User: What chemical problem does a binder face on this ribosome hibernation promoting factor from unclassified Planctomycetota?

Target: MNLQLTCRYGELSDAVREYATRKAERLERRFDGIHGVEMILGVEGGKPKVEIIVSAVRGQKCVAGVTHEDLFGAIDLVVDKIDRQLKRLKDRLHEHHGKRPEPPAQTEE

Starting 76-residue minibinder: NKHEPTAEELIKLQARLREIRKKRSVKKAKEFIKELKEHFLESTFDATVLIISAKVFIKELRKEWAAKGGGNPEDN

The two are predicted to dock like this:
Amino acid sequence: MNLQLTCRYGELSDAVREYATRKAERLERRFDGIHGVEMILGVEGGKPKVEIIVSAVRGQKCVAGVTHEDLFGAIDLVVDKIDRQLKRLKDRLHEHHGKRPEPPAQTEE
Amino acid sequence: NKHEPTAEELIKLQARLREIRKKRSVKKAKEFIKELKEHFLESTFDATVLIISAKVFIKELRKEWAAKGGGNPEDN
């Protein structure tokens, strides 16, 4: 998995790197077809802001951002948002993959 | 000497900032900023975000106090 953690100020502590990495790795274990995860940590309105960009199969991307009073809280909430987007993507792929009826006779035969 | 916050320290610092916000205390927010600068590396995002958060909070309280025609809220 390609994980990139970017912060807008200085360096992330080991504590935050470990927490963010575990959350990103959980997404990869739950969803097939993730090629990369980028997490961007910053500040908006005097509060932690965390954004996630997930690059997935078929050129799909999931993007979410959260501002929260706590940094760990922001990571938790944005990962939840991404998790829901990935579930919807998985359901769309599953719904069409297994349900499209094949015409009874292909003309190429 | 200054160090990176541990996970436990970060949780405690975030809780402390929440209490400062609840009490609406400019004095405690200033003390919080001073303590962060004394104990934690400012090159660390974690500490910098907490400092920015406290500074923005002070700015917003002073704005609110000025709008009420009041003086300085630093008595909290």

Advisor: The site mixes hydrophobic side chains with exposed loop backbone and acidic residues, so a binder must cover greasy surface without leaving polar groups unpartnered. All structures and outcomes here are computational predictions, and none comes from an assay. Each mutant alters the binder and is compared with the template, the best design so far.

User: What does phenylalanine 45 to isoleucine do?

Advisor: The mutant is expected to be a much weaker binder. Phe45, on the binder's third helix, lies against target Cys7, Tyr9, Leu12, Leu41, Gly42 and Leu71. With isoleucine no reliable pose emerges, suggesting that a shorter, branched side chain cannot replace the ring.

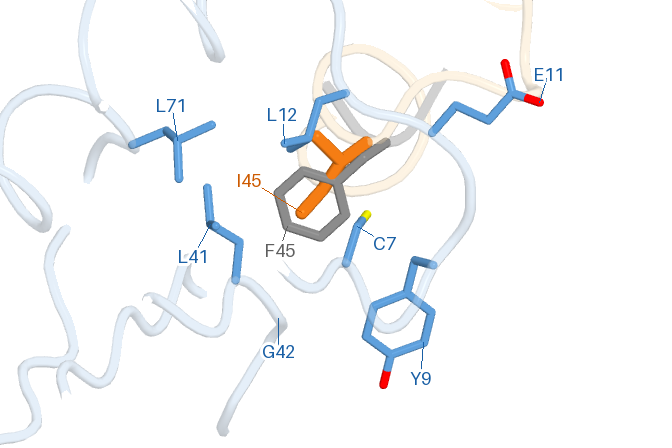
Phenylalanine 45 to isoleucine near target Cys7, Tyr9 and Leu12, with the old side chain gray, the new orange and the target blue. Here and below, any dashes link polar atoms that lie close in one sampled model; only those that persist from model to model count as bonds in the text.

User: And alanine 7 to methionine with glutamine 14 to asparagine?

Advisor: The predicted effect is positive, and this becomes the template. Both sit on the first helix. Ala7 only grazes target Ala15 and Phe72, while methionine settles against them and Tyr19. Asn14 still touches target Asp70 but loses the hydrogen bond to Leu71's backbone. Added hydrophobic contact may explain the gain, though neither mutation is isolated.

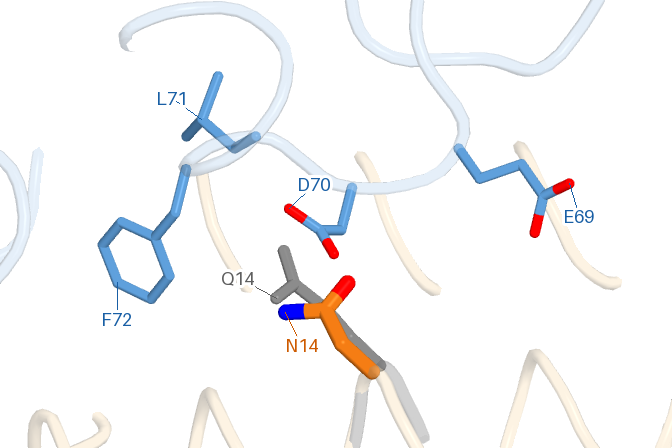
Glutamine 14 to asparagine, with target Asp70 and Leu71.

User: Glutamate 4 to glutamine with asparagine 14 to tyrosine?

Advisor: This scores above the template and replaces it. Gln4, in the opening loop, keeps its hydrogen bond to target Asp14's backbone while removing a nearby like charge. Tyr14 reaches beyond target Asp70 to Pro48, Glu69 and Leu71. Binder Arg21 gains a salt bridge to Glu69 as Arg18 loses one to Asp70. Either mutation could contribute.

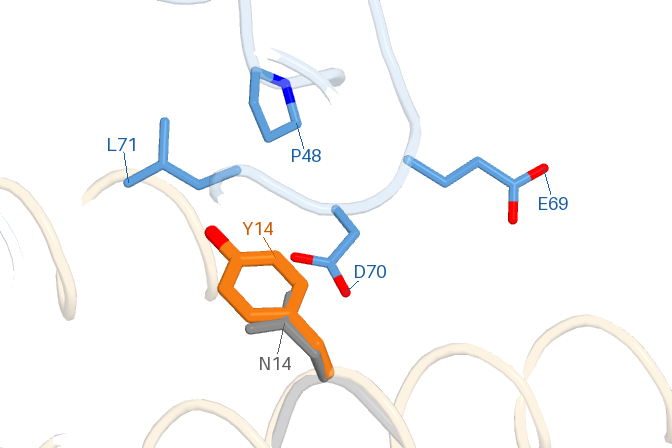
Asparagine 14 to tyrosine, with target Pro48, Glu69, Asp70 and Leu71.

User: Aspartate 46 to glycine with valine 49 to threonine?

Advisor: The pair is predicted to weaken binding greatly. Asp46 hydrogen-bonds to the side chain and backbone of target Ser13, whereas glycine makes no lasting contact. Thr49 still meets target Val43 and Pro48 but brings a hydroxyl to a nonpolar spot. Both changes may be costly.

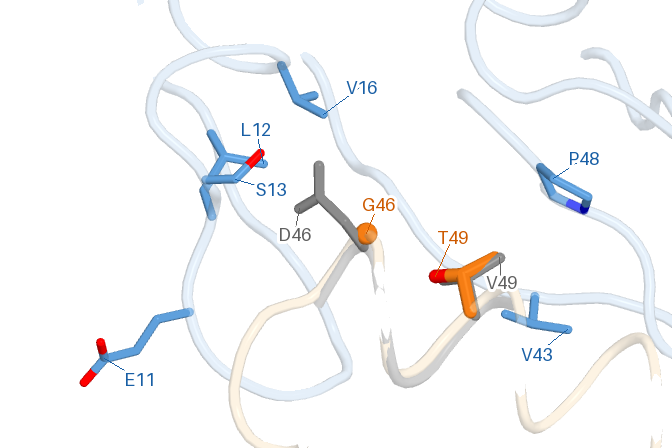
Aspartate 46 to glycine and valine 49 to threonine, with target Ser13, Val43 and Pro48.

User: Arginine 21 to phenylalanine with isoleucine 52 to valine?

Advisor: This mutant scores below the template. Phe21 cannot form the salt bridge to target Glu69. Ile52 rests on target Tyr9 and Val43, while the shorter valine only skims Val43 and Gly46. Either loss could be responsible.

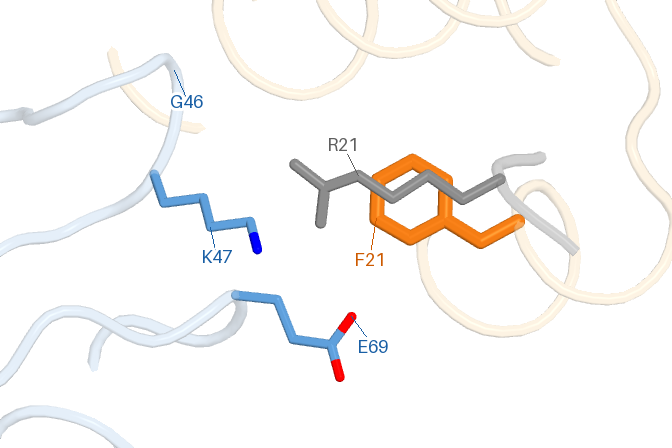
Arginine 21 to phenylalanine, with target Lys47 and Glu69.

User: Tyrosine 14 to glutamate with phenylalanine 45 to leucine?

Advisor: The predicted effect is strongly negative, with no dependable pose. Both rings disappear, and Glu14 would bring negative charge toward target Glu69 and Asp70. Their separate costs are unknown.

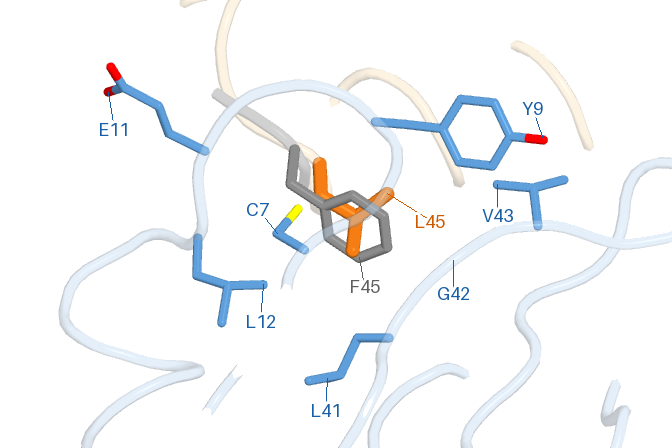
Phenylalanine 45 to leucine, with target Cys7, Tyr9 and Leu41.

User: Phenylalanine 45 to asparagine?

Advisor: It scores far below the template. Asn45 keeps the backbone hydrogen bond to target Glu11 and touches Cys7 and Leu12, but loses Tyr9, Leu41, Gly42 and Leu71. A small polar group apparently leaves this hydrophobic patch poorly covered.

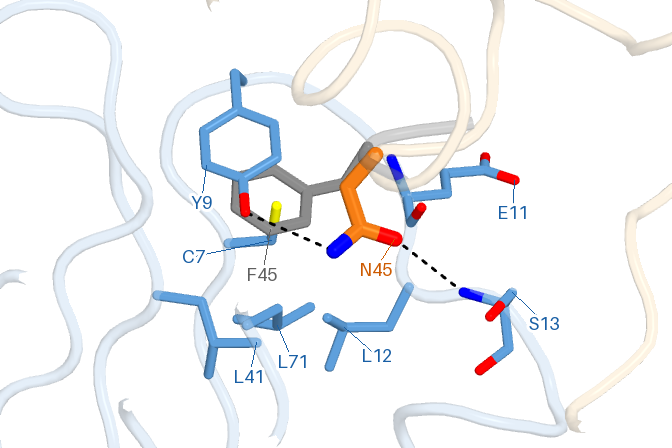
Phenylalanine 45 to asparagine, with target Cys7, Tyr9 and Leu12.

User: Glutamine 4 to aspartate with tyrosine 14 to isoleucine?

Advisor: A much weaker binder is expected. Asp4 loses the hydrogen bond to target Asp14, and Ile14 retains only Asp70 of tyrosine's partners. Binder Arg18 regains its salt bridge, but that seemingly cannot offset the shorter side chains.

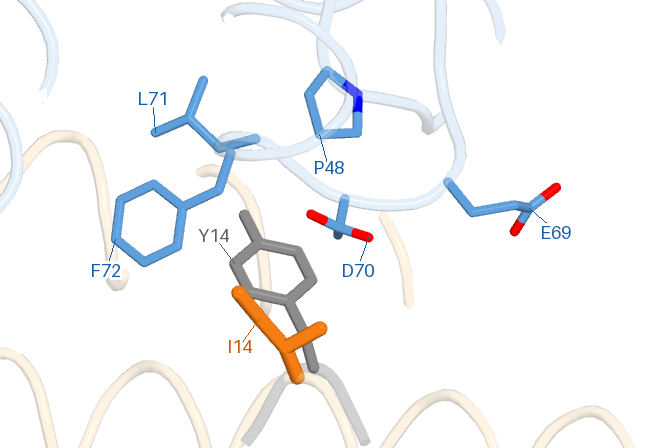
Tyrosine 14 to isoleucine, with target Pro48, Asp70 and Leu71.

User: Leucine 10 to phenylalanine?

Advisor: This is predicted to weaken binding sharply. Either side chain meets target Phe72 from the first helix, and binder Arg21 loses some contact with Glu69. The contacts hardly explain so large a drop, though the ring may be too bulky.

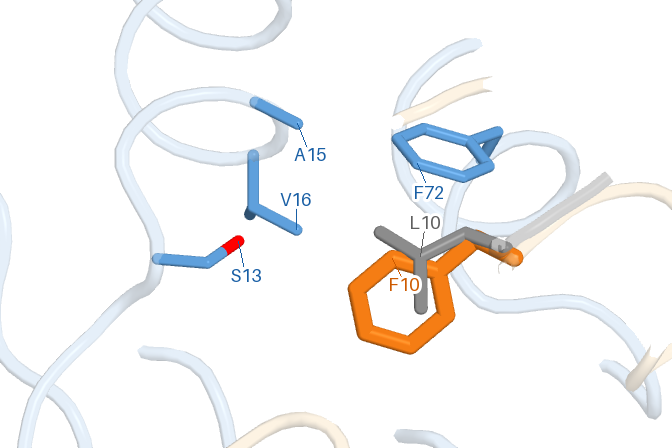
Leucine 10 to phenylalanine, with target Val16 and Phe72.

User: Serine 53 to leucine?

Advisor: The mutant falls far below the template in the predictions. Ser53, on the third helix, hydrogen-bonds to target Gly46's backbone. Leucine trades that for contact with target Pro48, while binder Tyr14 loses Pro48 and Glu69. It may both remove a useful bond and crowd the tyrosine.

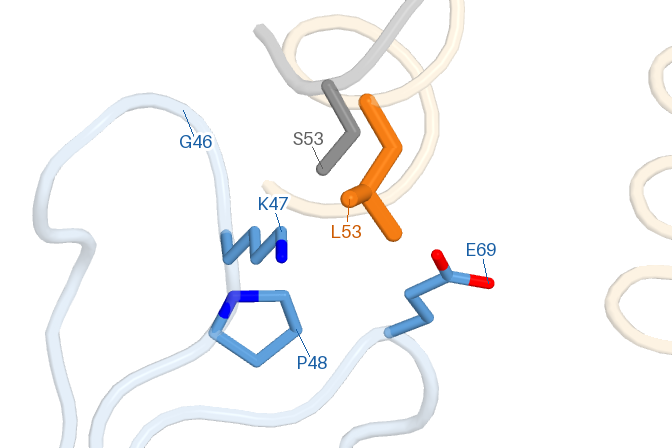
Serine 53 to leucine, with target Gly46 and Pro48.

User: Threonine 44 to serine?

Advisor: It is expected to be a stronger binder and becomes the template. Thr44, in the loop before the third helix, leans on target Ser13, while serine just brushes Glu11. Binder Gln4 moves its hydrogen bond from target Asp14's backbone to Glu11's, and Phe45 loses Leu71. These shifts do not clearly explain the gain.

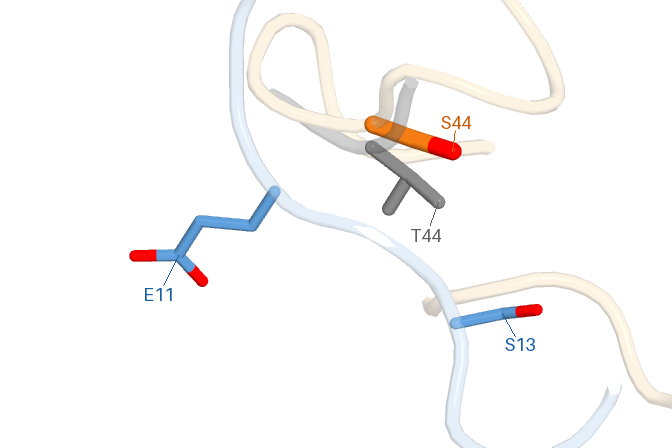
Threonine 44 to serine, with target Glu11 and Ser13.

User: Tyrosine 14 to glutamine with phenylalanine 45 to lysine?

Advisor: The predicted effect is heavily negative, and no convincing pose remains. Tyrosine's broad contact is given up, and lysine would put a charge beside target Leu12 and Leu41, where burying it is probably costly.

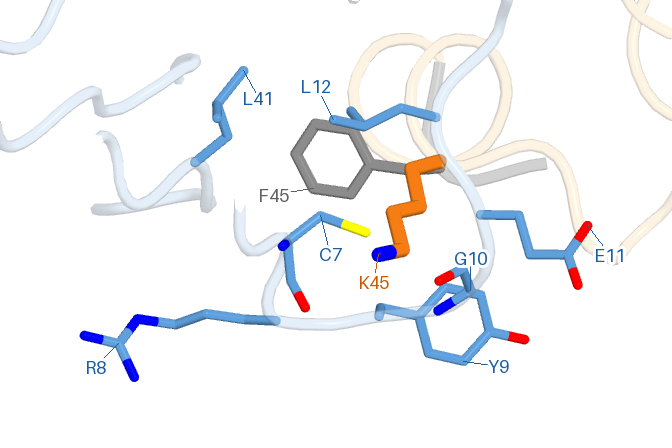
Phenylalanine 45 to lysine, laid onto the template's pose, with target Tyr9, Leu12 and Leu41.

User: Leucine 10 to phenylalanine with phenylalanine 45 to lysine?

Advisor: This scores far below the template, without a trustworthy pose. Phe10 is already unfavorable alone in the previous template, so the charge at 45 cannot take all the blame.

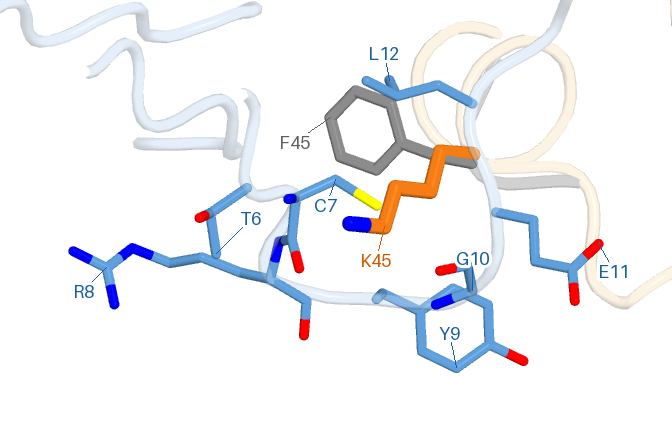
Phenylalanine 45 to lysine, overlaid on the template's pose, with target Cys7, Tyr9 and Leu12.

User: Aspartate 46 to asparagine?

Advisor: The mutation is predicted to weaken binding substantially. Asn46 still bonds to target Ser13's side chain but loses its backbone. A carboxylate can accept hydrogen bonds through both oxygens, which may be why neither an amide nor glycine reproduces this grip.

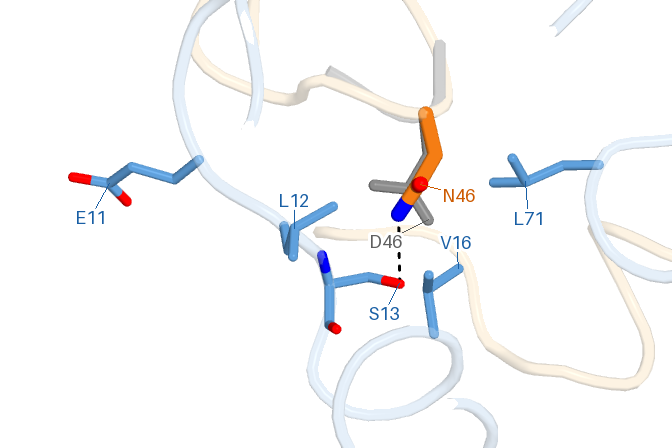
Aspartate 46 to asparagine, with target Leu12 and Ser13.

User: Serine 44 to lysine with phenylalanine 45 to methionine?

Advisor: The mutant is expected to be a far weaker binder. Lys44 gains a salt bridge to target Glu11, but Met45 loses Tyr9 and Gly42 while keeping Cys7, Leu12 and Leu41. Given the other replacements at 45, the missing ring is the likelier cause.

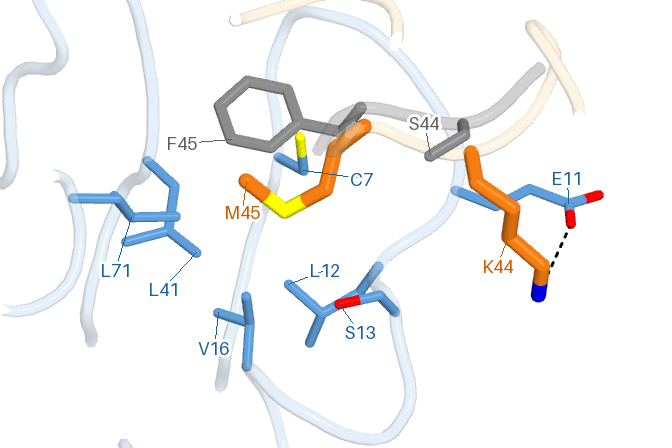
Serine 44 to lysine and phenylalanine 45 to methionine, with target Cys7, Glu11 and Leu41.

User: Glutamine 4 to glutamate with tyrosine 14 to glutamine?

Advisor: Restoring these starting residues has a large negative predicted effect. Glu4 loses the bond to target Glu11 and puts a like charge near target Asp14. Gln14 touches only Asp70. Repulsion and reduced coverage may both matter.

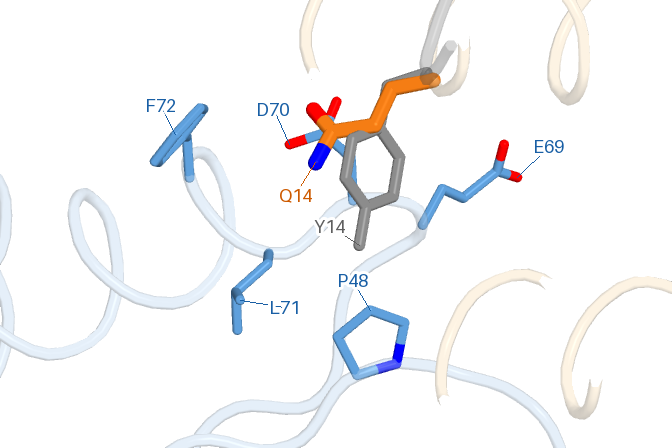
Tyrosine 14 to glutamine, with target Pro48, Glu69 and Asp70.

User: Arginine 21 to aspartate with valine 49 to lysine?

Advisor: The pair scores far below the template, and its placement is uncertain. Asp21 would face target Glu69 with the same charge, and Lys49 would bring a charge to nonpolar Val43 and Pro48. Either could disrupt the interface.

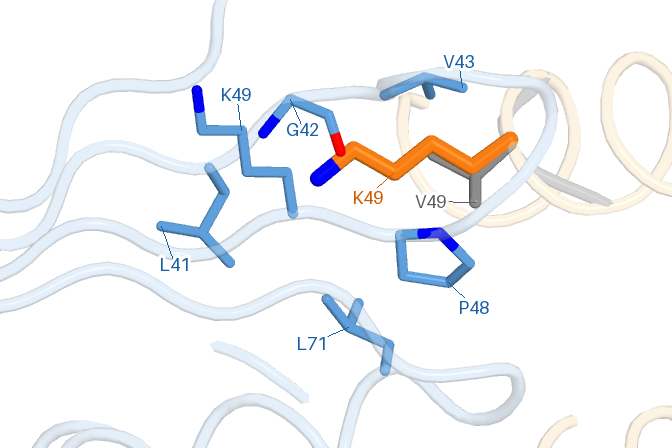
Valine 49 to lysine, placed on the template's pose, with target Val43 and Pro48.

User: Glutamate 42 to aspartate with phenylalanine 45 to leucine?

Advisor: Binding is predicted to weaken greatly, with no credible pose. Binder Glu42, in a loop, has no stable target contact, so suspicion falls on Leu45, which is hydrophobic but lacks the ring's flat face.

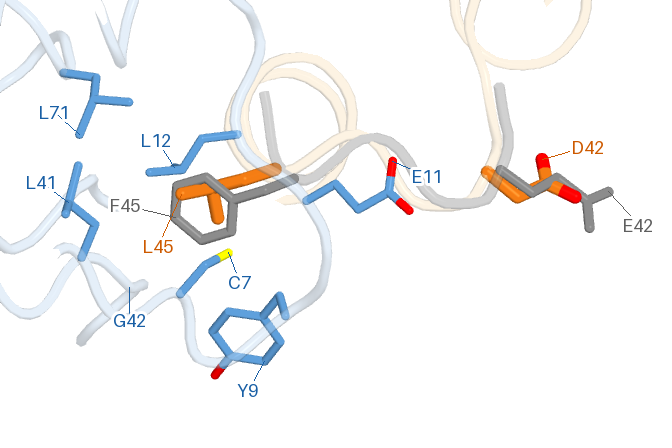
Glutamate 42 to aspartate and phenylalanine 45 to leucine, with target Tyr9, Leu12 and Leu41.

User: Proline 5 to serine with arginine 21 to glutamate?

Advisor: The predicted effect is severely negative. Glu21 replaces the salt bridge to target Glu69 with like charges. Ser5 loses proline's light touch on target Ser13 and Ala15, and binder Gln4 loses its contacts too. Repulsion and a looser opening loop are both plausible causes.

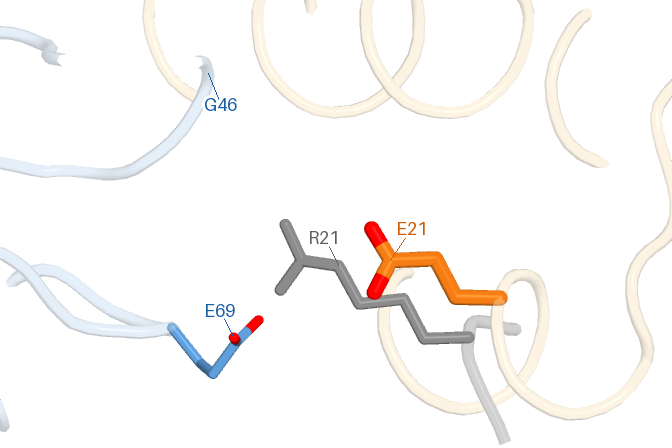
Arginine 21 to glutamate, with target Gly46 and Glu69.

User: Which design is best overall?

Advisor: The template carrying Gln4, Met7, Tyr14 and Ser44 scores far above the start, with a confidently predicted interface.

Final sequence: NKHQPTMEELIKLYARLREIRKKRSVKKAKEFIKELKEHFLESSFDATVLIISAKVFIKELRKEWAAKGGGNPEDN

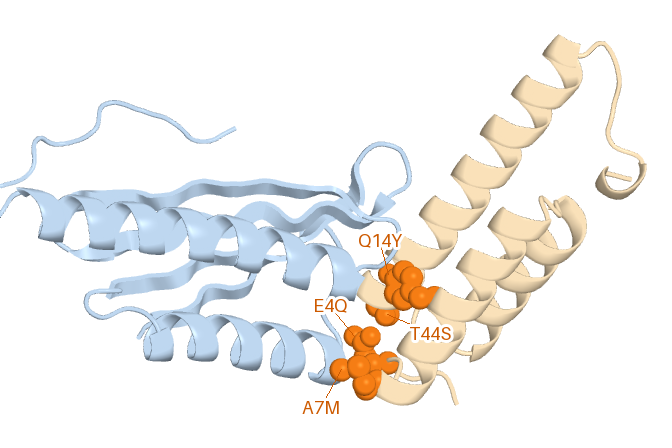
The final complex, with the target pale blue, the binder pale orange and side chains that differ from the start as orange spheres.

User: What does this target want from a binder?

Advisor: The predictions favor Phe45 against target Cys7, Tyr9, Leu12 and Leu41, with Asp46 and Ser53 bonding to target Ser13 and Gly46. Leucine suits position 10, and serine is preferred to threonine at 44.

Evidence from paired mutations, which is less direct, favors neutral Gln4, hydrophobic Met7, Val49 and Ile52, a broad Tyr14 ring, and positive Arg21 opposite target Glu69.

The predictions argue against losing the ring at 45 or the carboxylate at 46, adding bulk at 10 or 53, and, more tentatively, placing acids near the target's acids or polar groups at 49.